The target was small ribosomal subunit protein bS6 from Bacillota.

Target sequence: MRNYELLYIVKPTLDDEAREATLNKIKDIITSANGEVGEVDVWGSRKLAYPIQKFRDGVYTLVNFKADVDFPKELDRRLKIAEDVIRHVIVAQDEK

Starting nanobody, numbered sequentially along the chain: EVQLVESGGGLVQAGGSLRLSCVASGITEPLKAMAWYRQPPGNERDWVATIIRDYTKYADSVKGRFTVSRDNAKNTLYLQMNSLEPEDTATYYCWDMKRDIWGQGTLVTVSS

Predicted complex (target, then binder):
């Protein structure tokens, strides 16, 4: 089990319910793989770090989680095909 | 109060190099998700580079010439700019993505 951070960005046009559903789906993906969801930090609406399609803004959320070393590849695959996620980055952390 | 201050800009000849710094003050957590933008004279701000922990990405126009890096001990973001071209002339800004704050900018002028 290693510590990871997921930073993901959803379309700015989503309402609160749709954003919550996306977060819950991500949590379910992690826990279904025997991972552990840690701190969830919603940053809110921000400019995109670089332009994506027609969007200039997005809603950023940071999710800390623990998982096996093979799992981040599966999470990456799932997020690439999620309709409402326009960008994501998964970064491994150093152990404390 | 969190503030970002850019420095290291100046006049340089084409082909030269500069290193820009962005020092964060008033923070209690390390810099994590940061970006560099630039605003050429009379134009809009254009994205240059992004760094999120160990992840880096660059605009096509600067790939291979610019390098973004971070020194967490000094709460400082760097932009190493090599092989500078007149088209790189702009005011350069750093952006703290989580806190949504910008620095005041530092002017880089590349002469032909």
């Amino acid at each position: 089990m290693r510590n990871y951070e997921l930073l993901y960005i959803v379309k700015p046009t989503l309402d609160d319910e749709a954003r919550e559903a996306t977060l819950n789906k991500i949590k379910d993906i992690i826990t279904s793989a025997n991972g552990e969801v840690g701190e969830v930090d919603v940053w809110g609406s921000r400019k995109l770090a670089y332009p994506i399609q027609k969007f200039r803004d997005g809603v950023y959320t940071l999710v800390n989680f623990k998982a096996d070393v093979d799992f981040p590849k599966e999470l990456d695959r799932r997020l690439k095909i999620a309709e409402d996620v326009i960008r994501h980055v998964i970064v491994a952390q150093d152990e404390k | 109060e969190v503030q970002l201050v850019e420095s290291g800009g100046g006049l340089v000849q084409a082909g030269g190099s500069l290193r820009l710094s962005c020092v964060a003050s008033g923070i209690t957590e390390p810099l994590k998700a940061m970006a560099w933008y630039r605003q050429p004279p009379g134009n809009e701000r254009d994205w240059v580079a992004t760094i999120i922990r160990d992840y880096t990405k660059y605009a096509d126009s600067v790939k291979g010439r610019f390098t973004v890096s971070r020194d967490n001990a000094k709460n400082t973001l760097y932009l190493q700019m090599n092989s500078l071209e007149p088209e790189d002339t702009a005011t350069y800004y750093c952006w703290d993505m989580k806190r949504d704050i910008w620095g005041q900018g530092t002017l880089v002028t590349v002469s032909s």

All structures and binding effects here came from computation, with nothing measured.

The first variant combined p.Arg99Lys and p.Asp100Asn in the binder's CDR3. Predicted binding to the target: improved, tentatively. Arg99 had made no consistent contact, whereas Lys99 grazed target Arg46. Asn100 rested against that same arginine, as Asp100 had. These small differences did not explain the gain, especially since a negative charge was removed beside a positive one. Both mutations were carried forward.

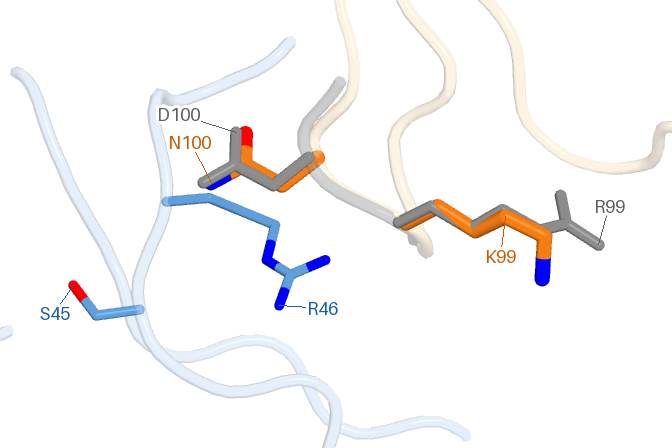
Binder p.Arg99Lys and p.Asp100Asn near target Ser45 and Arg46, with old side chains gray, new ones orange and target residues blue. Dashes in these pictures mark polar contacts in a single prediction; a bond that most other predictions lack is treated as absent in the text.

With p.Arg53Ile in CDR2, modelled binding was likely to be far poorer than for the best design so far. Arg53 had formed a salt bridge with target Glu5 and lain against target Val91 and Gln93. The isoleucine variant could not be placed reliably. In this background, the binder may have depended on position 53 for a polar partner to Glu5, which a hydrocarbon side chain cannot supply.

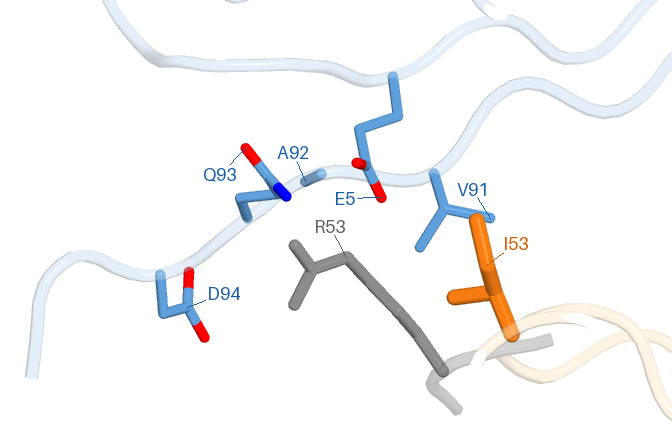
Binder p.Arg53Ile with target Glu5, Val91 and Gln93.

Once p.Arg53Tyr and p.Lys98Met were considered together, binding was expected to fall sharply. Lys98 in CDR3 had paired with target Asp41, leaned on target Trp43 and hydrogen-bonded through the backbone to target Arg46. Both replacements were neutral, so two salt bridges were given up at once, a plausible reason why no dependable complex emerged.

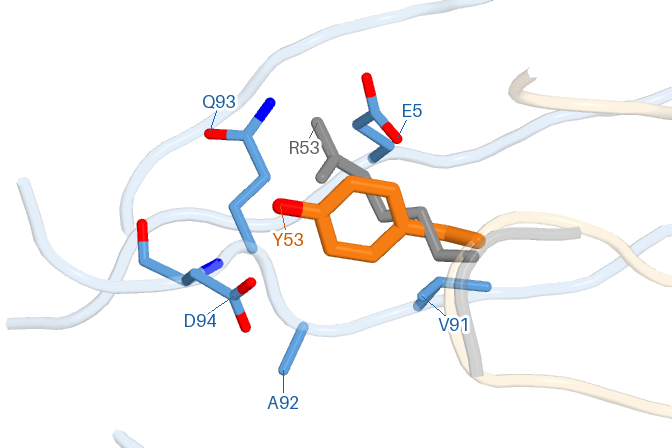
Binder p.Arg53Tyr, overlaid on the earlier design's pose, with target Glu5, Val91 and Gln93.

Predicted binding after p.Ile52Val and p.Asn100Asp: reduced, tentatively. Ile52 in CDR2 had only brushed target Leu7, Val89 and Val91, and the smaller valine settled against Val91. The restored Asp100 still met target Arg46. Elsewhere, binder Lys57 lost contact with target Tyr50, and binder Trp95 with target Lys47. A slight shift of the binder may have cost more than the valine gained.

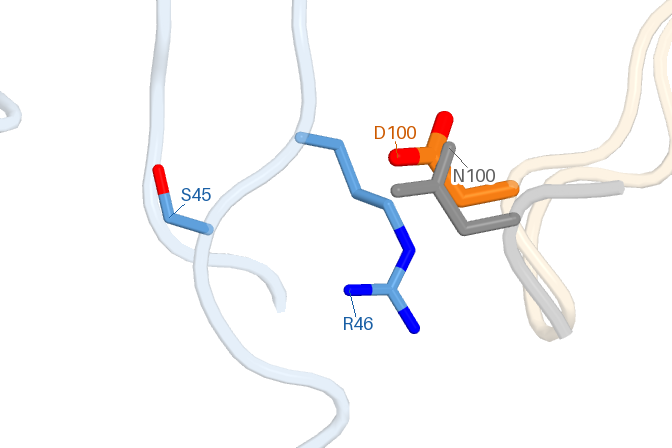
Binder p.Asn100Asp with target Ser45 and Arg46.

If p.Trp95Tyr and p.Asn100Arg were made in CDR3, binding was predicted to be much poorer. Trp95 had spread its broad ring across target Arg46, Lys47 and Ala49, and the variant's position on the target was uncertain. Tyrosine offers less surface, while Arg100 would bring a positive charge next to target Arg46. Either could have been responsible.

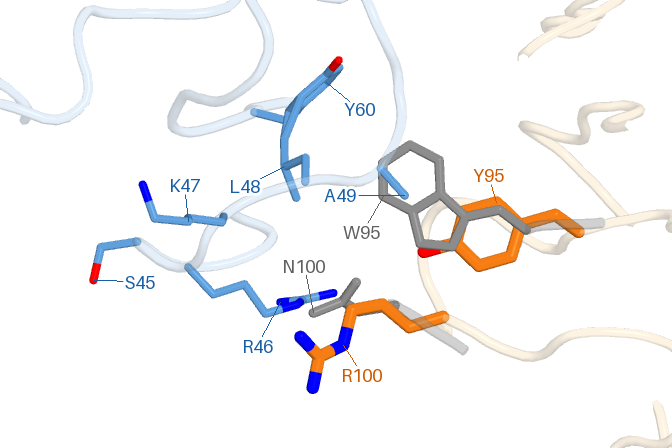
Binder p.Trp95Tyr and p.Asn100Arg with target Arg46, Lys47 and Ala49.

For the variant carrying p.Ile52Arg and p.Tyr55Val, binding was expected to drop far below the best design so far. These CDR2 positions faced a hydrophobic strand surface, with Ile52 at the edge of target Leu7, Val89 and Val91, and Tyr55 against Val89. No trustworthy arrangement was found. Putting a charge near that surface while removing an aromatic ring probably suited it poorly.

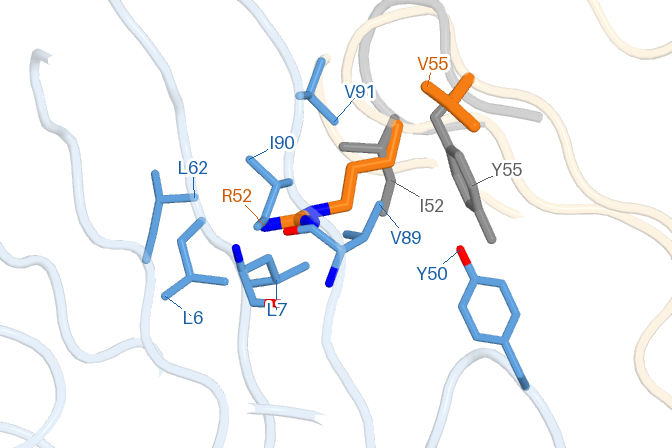
Binder p.Ile52Arg and p.Tyr55Val, overlaid on the earlier design's pose, with target Leu7, Val89 and Val91.

Computed binding after p.Thr50Asn and p.Arg53Pro in CDR2: greatly reduced. Binder Thr50 had made only glancing contact with target Ala49 and Tyr50, and the variant lacked a well-defined docking position. Proline could not keep Arg53's salt bridge to target Glu5 and may also have distorted the loop, although the asparagine's share remained unknown.

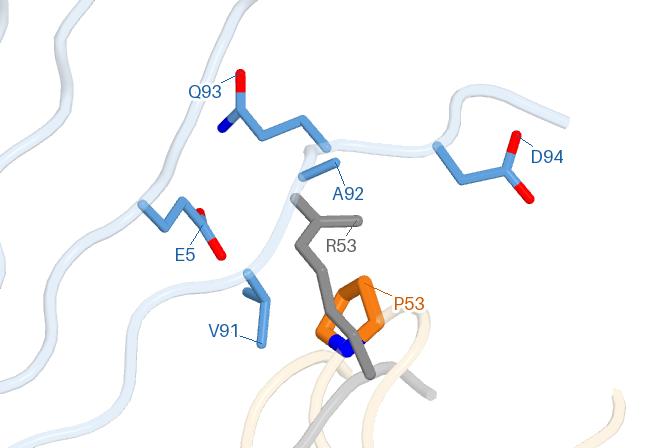
Binder p.Arg53Pro with target Glu5, Val91 and Gln93.

With p.Ala33Ser in CDR1 and p.Lys98Tyr in CDR3, modelled binding was likely to be far weaker. Ala33 and Lys98 had both touched target Trp43, and the new complex was too uncertain to read contacts from. Serine added only a hydroxyl, but tyrosine removed the charge that paired with target Asp41, which seemed the likelier cause.

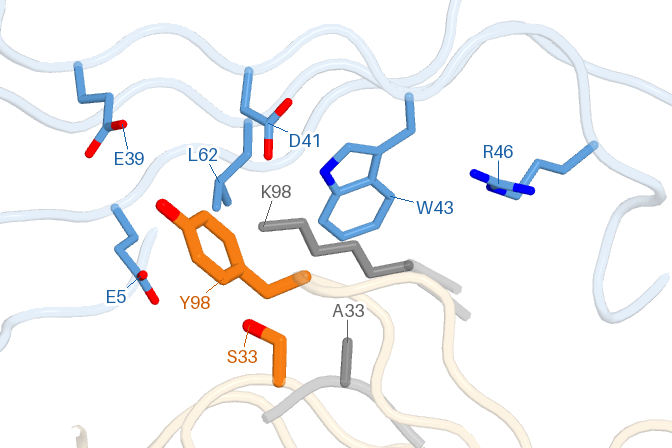
Binder p.Ala33Ser and p.Lys98Tyr with target Asp41, Trp43 and Arg46.

Once p.Ala33Gln and p.Arg53Leu were introduced, binding was expected to decrease. Gln33 kept alanine's contact with target Trp43. Leu53 lay against target Glu5 and Val91, but without arginine's salt bridge or its reach to target Gln93, which may account for the decline. The complex stayed well defined, so a hydrophobic residue could fit at 53 in at least this combination.

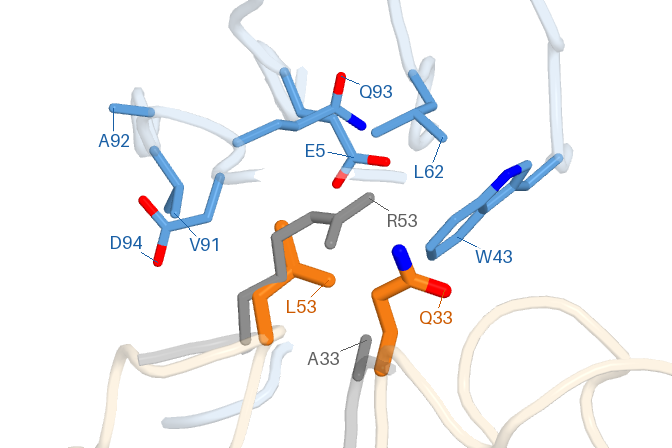
Binder p.Ala33Gln and p.Arg53Leu with target Glu5, Trp43 and Val91.

Predicted binding after p.Tyr55His and p.Asn100Asp: sharply reduced. Tyr55 had covered target Val89 and Asn100 had adjoined target Arg46, but the variant could not be positioned with confidence. The smaller, more polar histidine may have been a poor match for valine. Asp100 had also appeared in an earlier losing variant, so the blame could not be assigned.

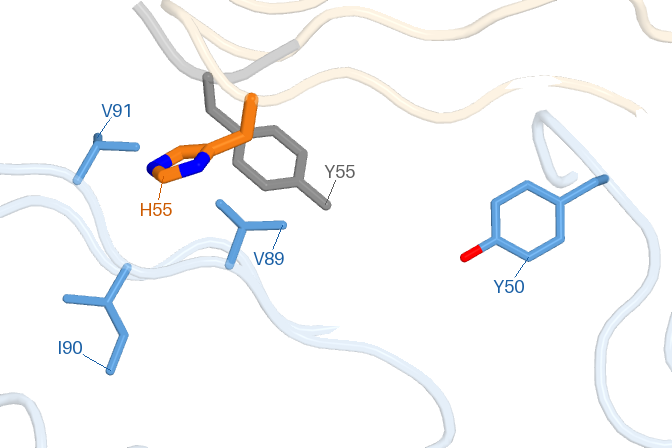
Binder p.Tyr55His with target Val89 and Val91.

If p.Lys98Arg and p.Asn100Leu were made, binding was predicted to be far poorer. No reliable structure showed whether Lys98's links to target Asp41, Trp43 and Arg46 survived. Arginine preserved the positive charge, whereas leucine replaced a small polar amide beside target Arg46 with a hydrophobic group. That made leucine the more natural suspect, though it was never tested alone.

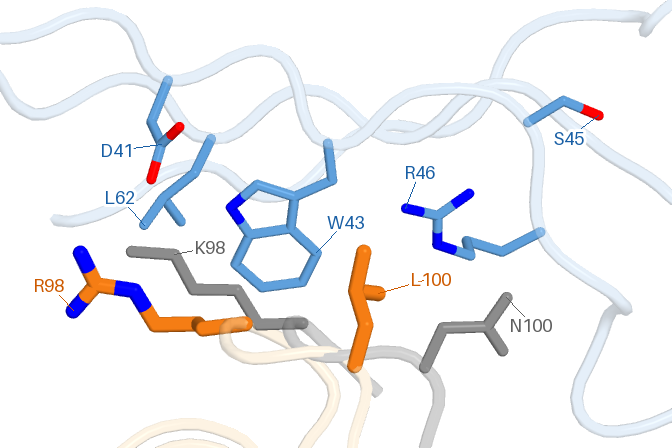
Binder p.Lys98Arg and p.Asn100Leu with target Asp41, Trp43 and Arg46.

For p.Thr50Ala with p.Asn100Pro, binding was expected to decrease steeply, and the binder's placement was unresolved. Alanine trimmed a side chain that had skimmed target Ala49 and Tyr50. Proline removed the amide beside target Arg46 and may have constrained the CDR3 backbone, which also hydrogen-bonded to that arginine.

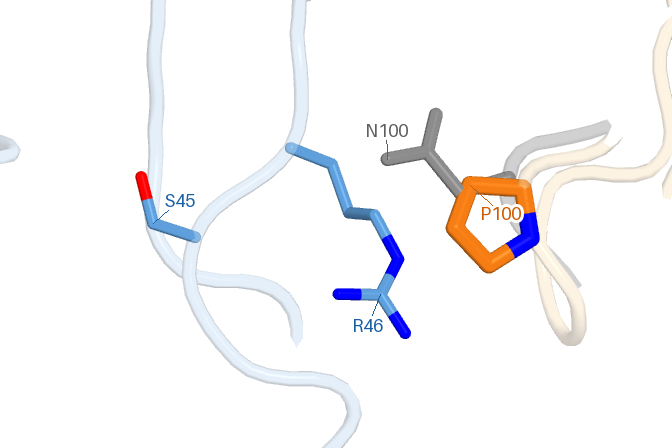
Binder p.Asn100Pro with target Ser45 and Arg46.

Predicted binding after p.Lys57Glu in CDR2: essentially unchanged. Lys57 had rested on target Tyr50. Glu57 instead formed a salt bridge with target Arg87, and binder Tyr55 gained a hydrogen bond to the same residue. The new polar contacts apparently only offset the lost one, perhaps because exposed charges are already well satisfied by water. The mutation was not kept.

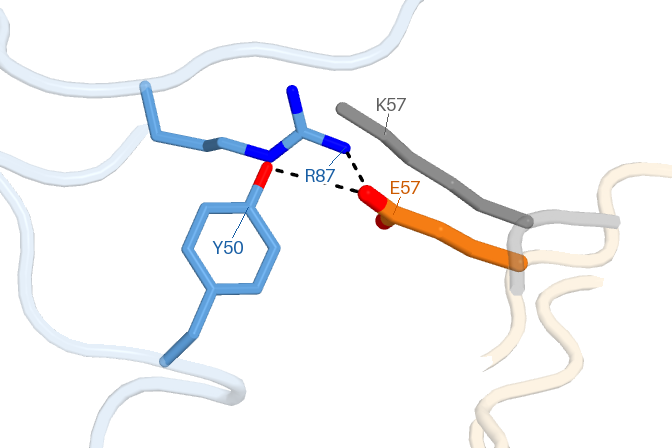
Binder p.Lys57Glu with target Tyr50 and Arg87.

With p.Asp54Thr and p.Tyr55Asn in CDR2, modelled binding was likely to be poorer. Binder Asp54 had sat near target Asp94, so threonine should have relieved a repulsion. However, asparagine removed the ring that covered target Val89, and the resulting geometry was uncertain. Losing that ring may have outweighed any electrostatic benefit.

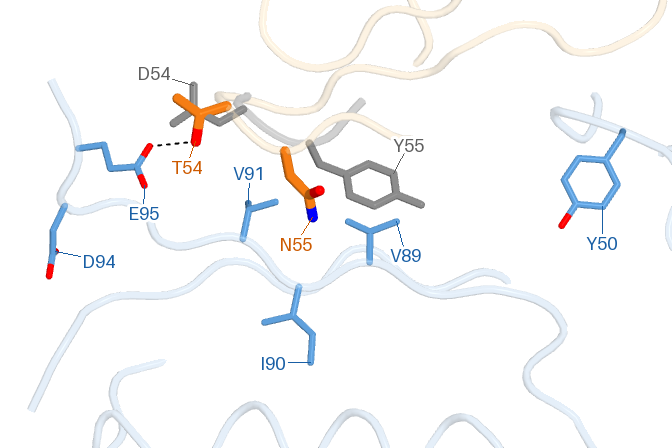
Binder p.Asp54Thr and p.Tyr55Asn with target Val89, Val91 and Asp94.

Once p.Tyr55Trp was considered alone, binding was expected to stay about level with the best design so far. The larger ring reached target Val91 as well as Val89, without a clear benefit, and tyrosine was retained. Alongside the paired variants containing valine, histidine or asparagine here, this suggested that the site preferred a large aromatic residue.

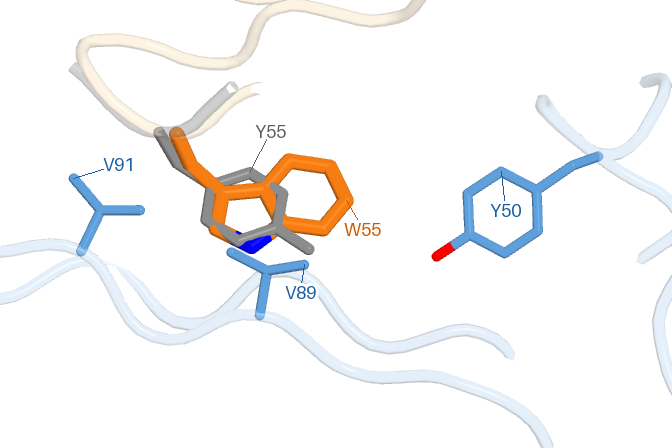
Binder p.Tyr55Trp with target Val89 and Val91.

Predicted binding after p.Ala33His in CDR1: improved, tentatively. Alanine had touched only target Trp43. Histidine kept that contact and extended to target Glu5, forming a hydrogen bond. Binder Lys32 lost its salt bridge to Glu5, and binder Trp95 its contact with target Lys47. A ring able to meet both an aromatic and an acidic neighbor apparently repaid those losses, and His33 was carried forward.

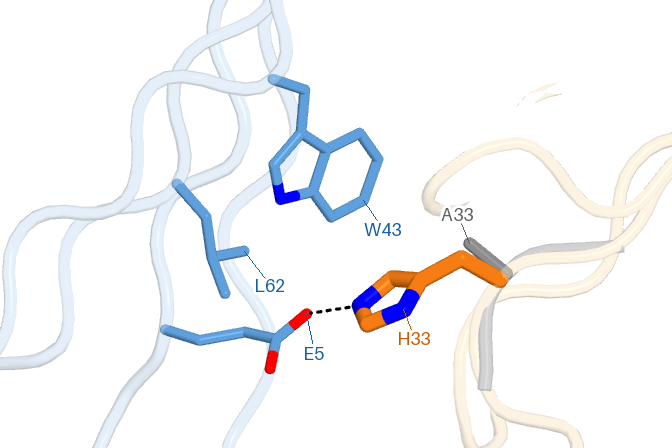
Binder p.Ala33His with target Glu5, Trp43 and Leu62.

If p.Arg53Asn and p.Asn100Tyr were added, binding was predicted to be much poorer, and the model gave no dependable placement. The short, polar Asn53 offered neither arginine's charge for target Glu5 nor much hydrophobic surface for target Val91. Tyr100 put a bulky ring beside target Arg46. Their effects could not be separated.

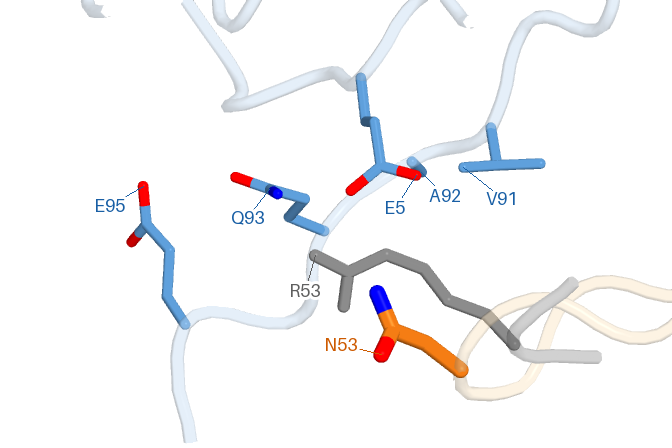
Binder p.Arg53Asn with target Glu5, Val91 and Gln93.

Once p.Arg53Ile and p.Lys98Arg were combined, binding was expected to increase over the best design so far, and both were kept. Ile53 lay against target Glu5 and Val91, giving up the salt bridge and the Gln93 contact. Arg98 bridged to both target Glu39 and Asp41, where lysine had reached only Asp41, and retained the Trp43 contact and backbone bond to Arg46. Binder His33 gained target Leu62 and binder Met97 gained target Trp43, while binder Tyr37 lost a hydrogen bond to the backbone of target Leu48.

Both mutations had appeared in strongly disfavored variants before. His33 now supplied a polar partner for target Glu5, possibly making Arg53 dispensable, and Arg98 was no longer accompanied by Leu100. Neither could be credited alone.

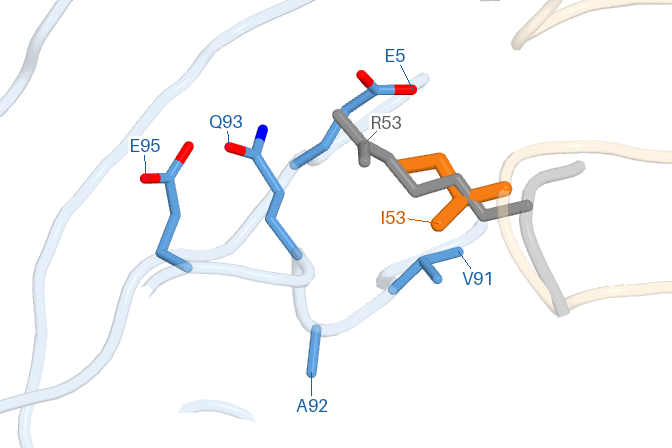
Binder p.Arg53Ile with target Glu5, Val91 and Gln93.

This was the best design overall, carrying p.Ala33His, p.Arg53Ile, p.Lys98Arg, p.Arg99Lys and p.Asp100Asn. Its interface was confidently modelled, and it was predicted to bind far better than the starting nanobody.

Final sequence: EVQLVESGGGLVQAGGSLRLSCVASGITEPLKHMAWYRQPPGNERDWVATIIIDYTKYADSVKGRFTVSRDNAKNTLYLQMNSLEPEDTATYYCWDMRKNIWGQGTLVTVSS

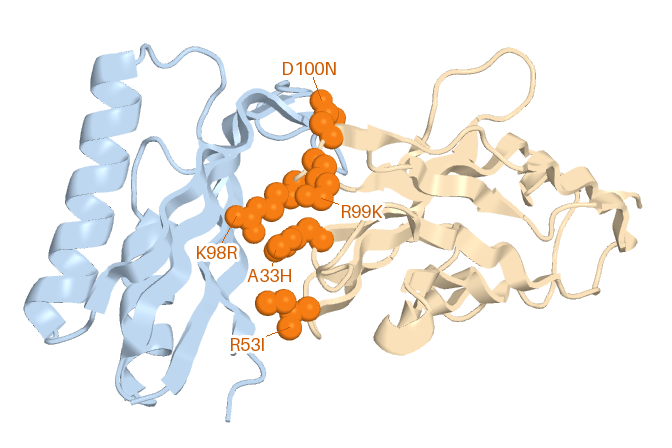
The final complex, with the target pale blue, the binder pale orange and side chains differing from the start as orange spheres.

The predictions favored a binder that satisfied this target's acidic strand residues while covering the hydrophobic surface nearby. Binder position 98 called for a positive side chain, finally an arginine spanning target Glu39 and Asp41. Histidine at 33 served target Glu5, Trp43 and Leu62 together. Position 53 favored arginine for Glu5, but accepted isoleucine against target Val91 in the presence of His33 and Arg98. Tyrosine or tryptophan at 55 suited target Val89 and Val91. Target Arg46 was held by binder Trp95, the backbone at 97 and 98, and the small, polar Asn100, while framework Trp47 covered target Ala49 and Tyr50.

The changes to avoid, mostly inferred from paired mutations, were neutral residues at 98, smaller ones at 55 or 95, a charge at 52, proline at 53 or 100, bulky groups at 100, and removal of Arg53 on its own from a binder that still had Ala33.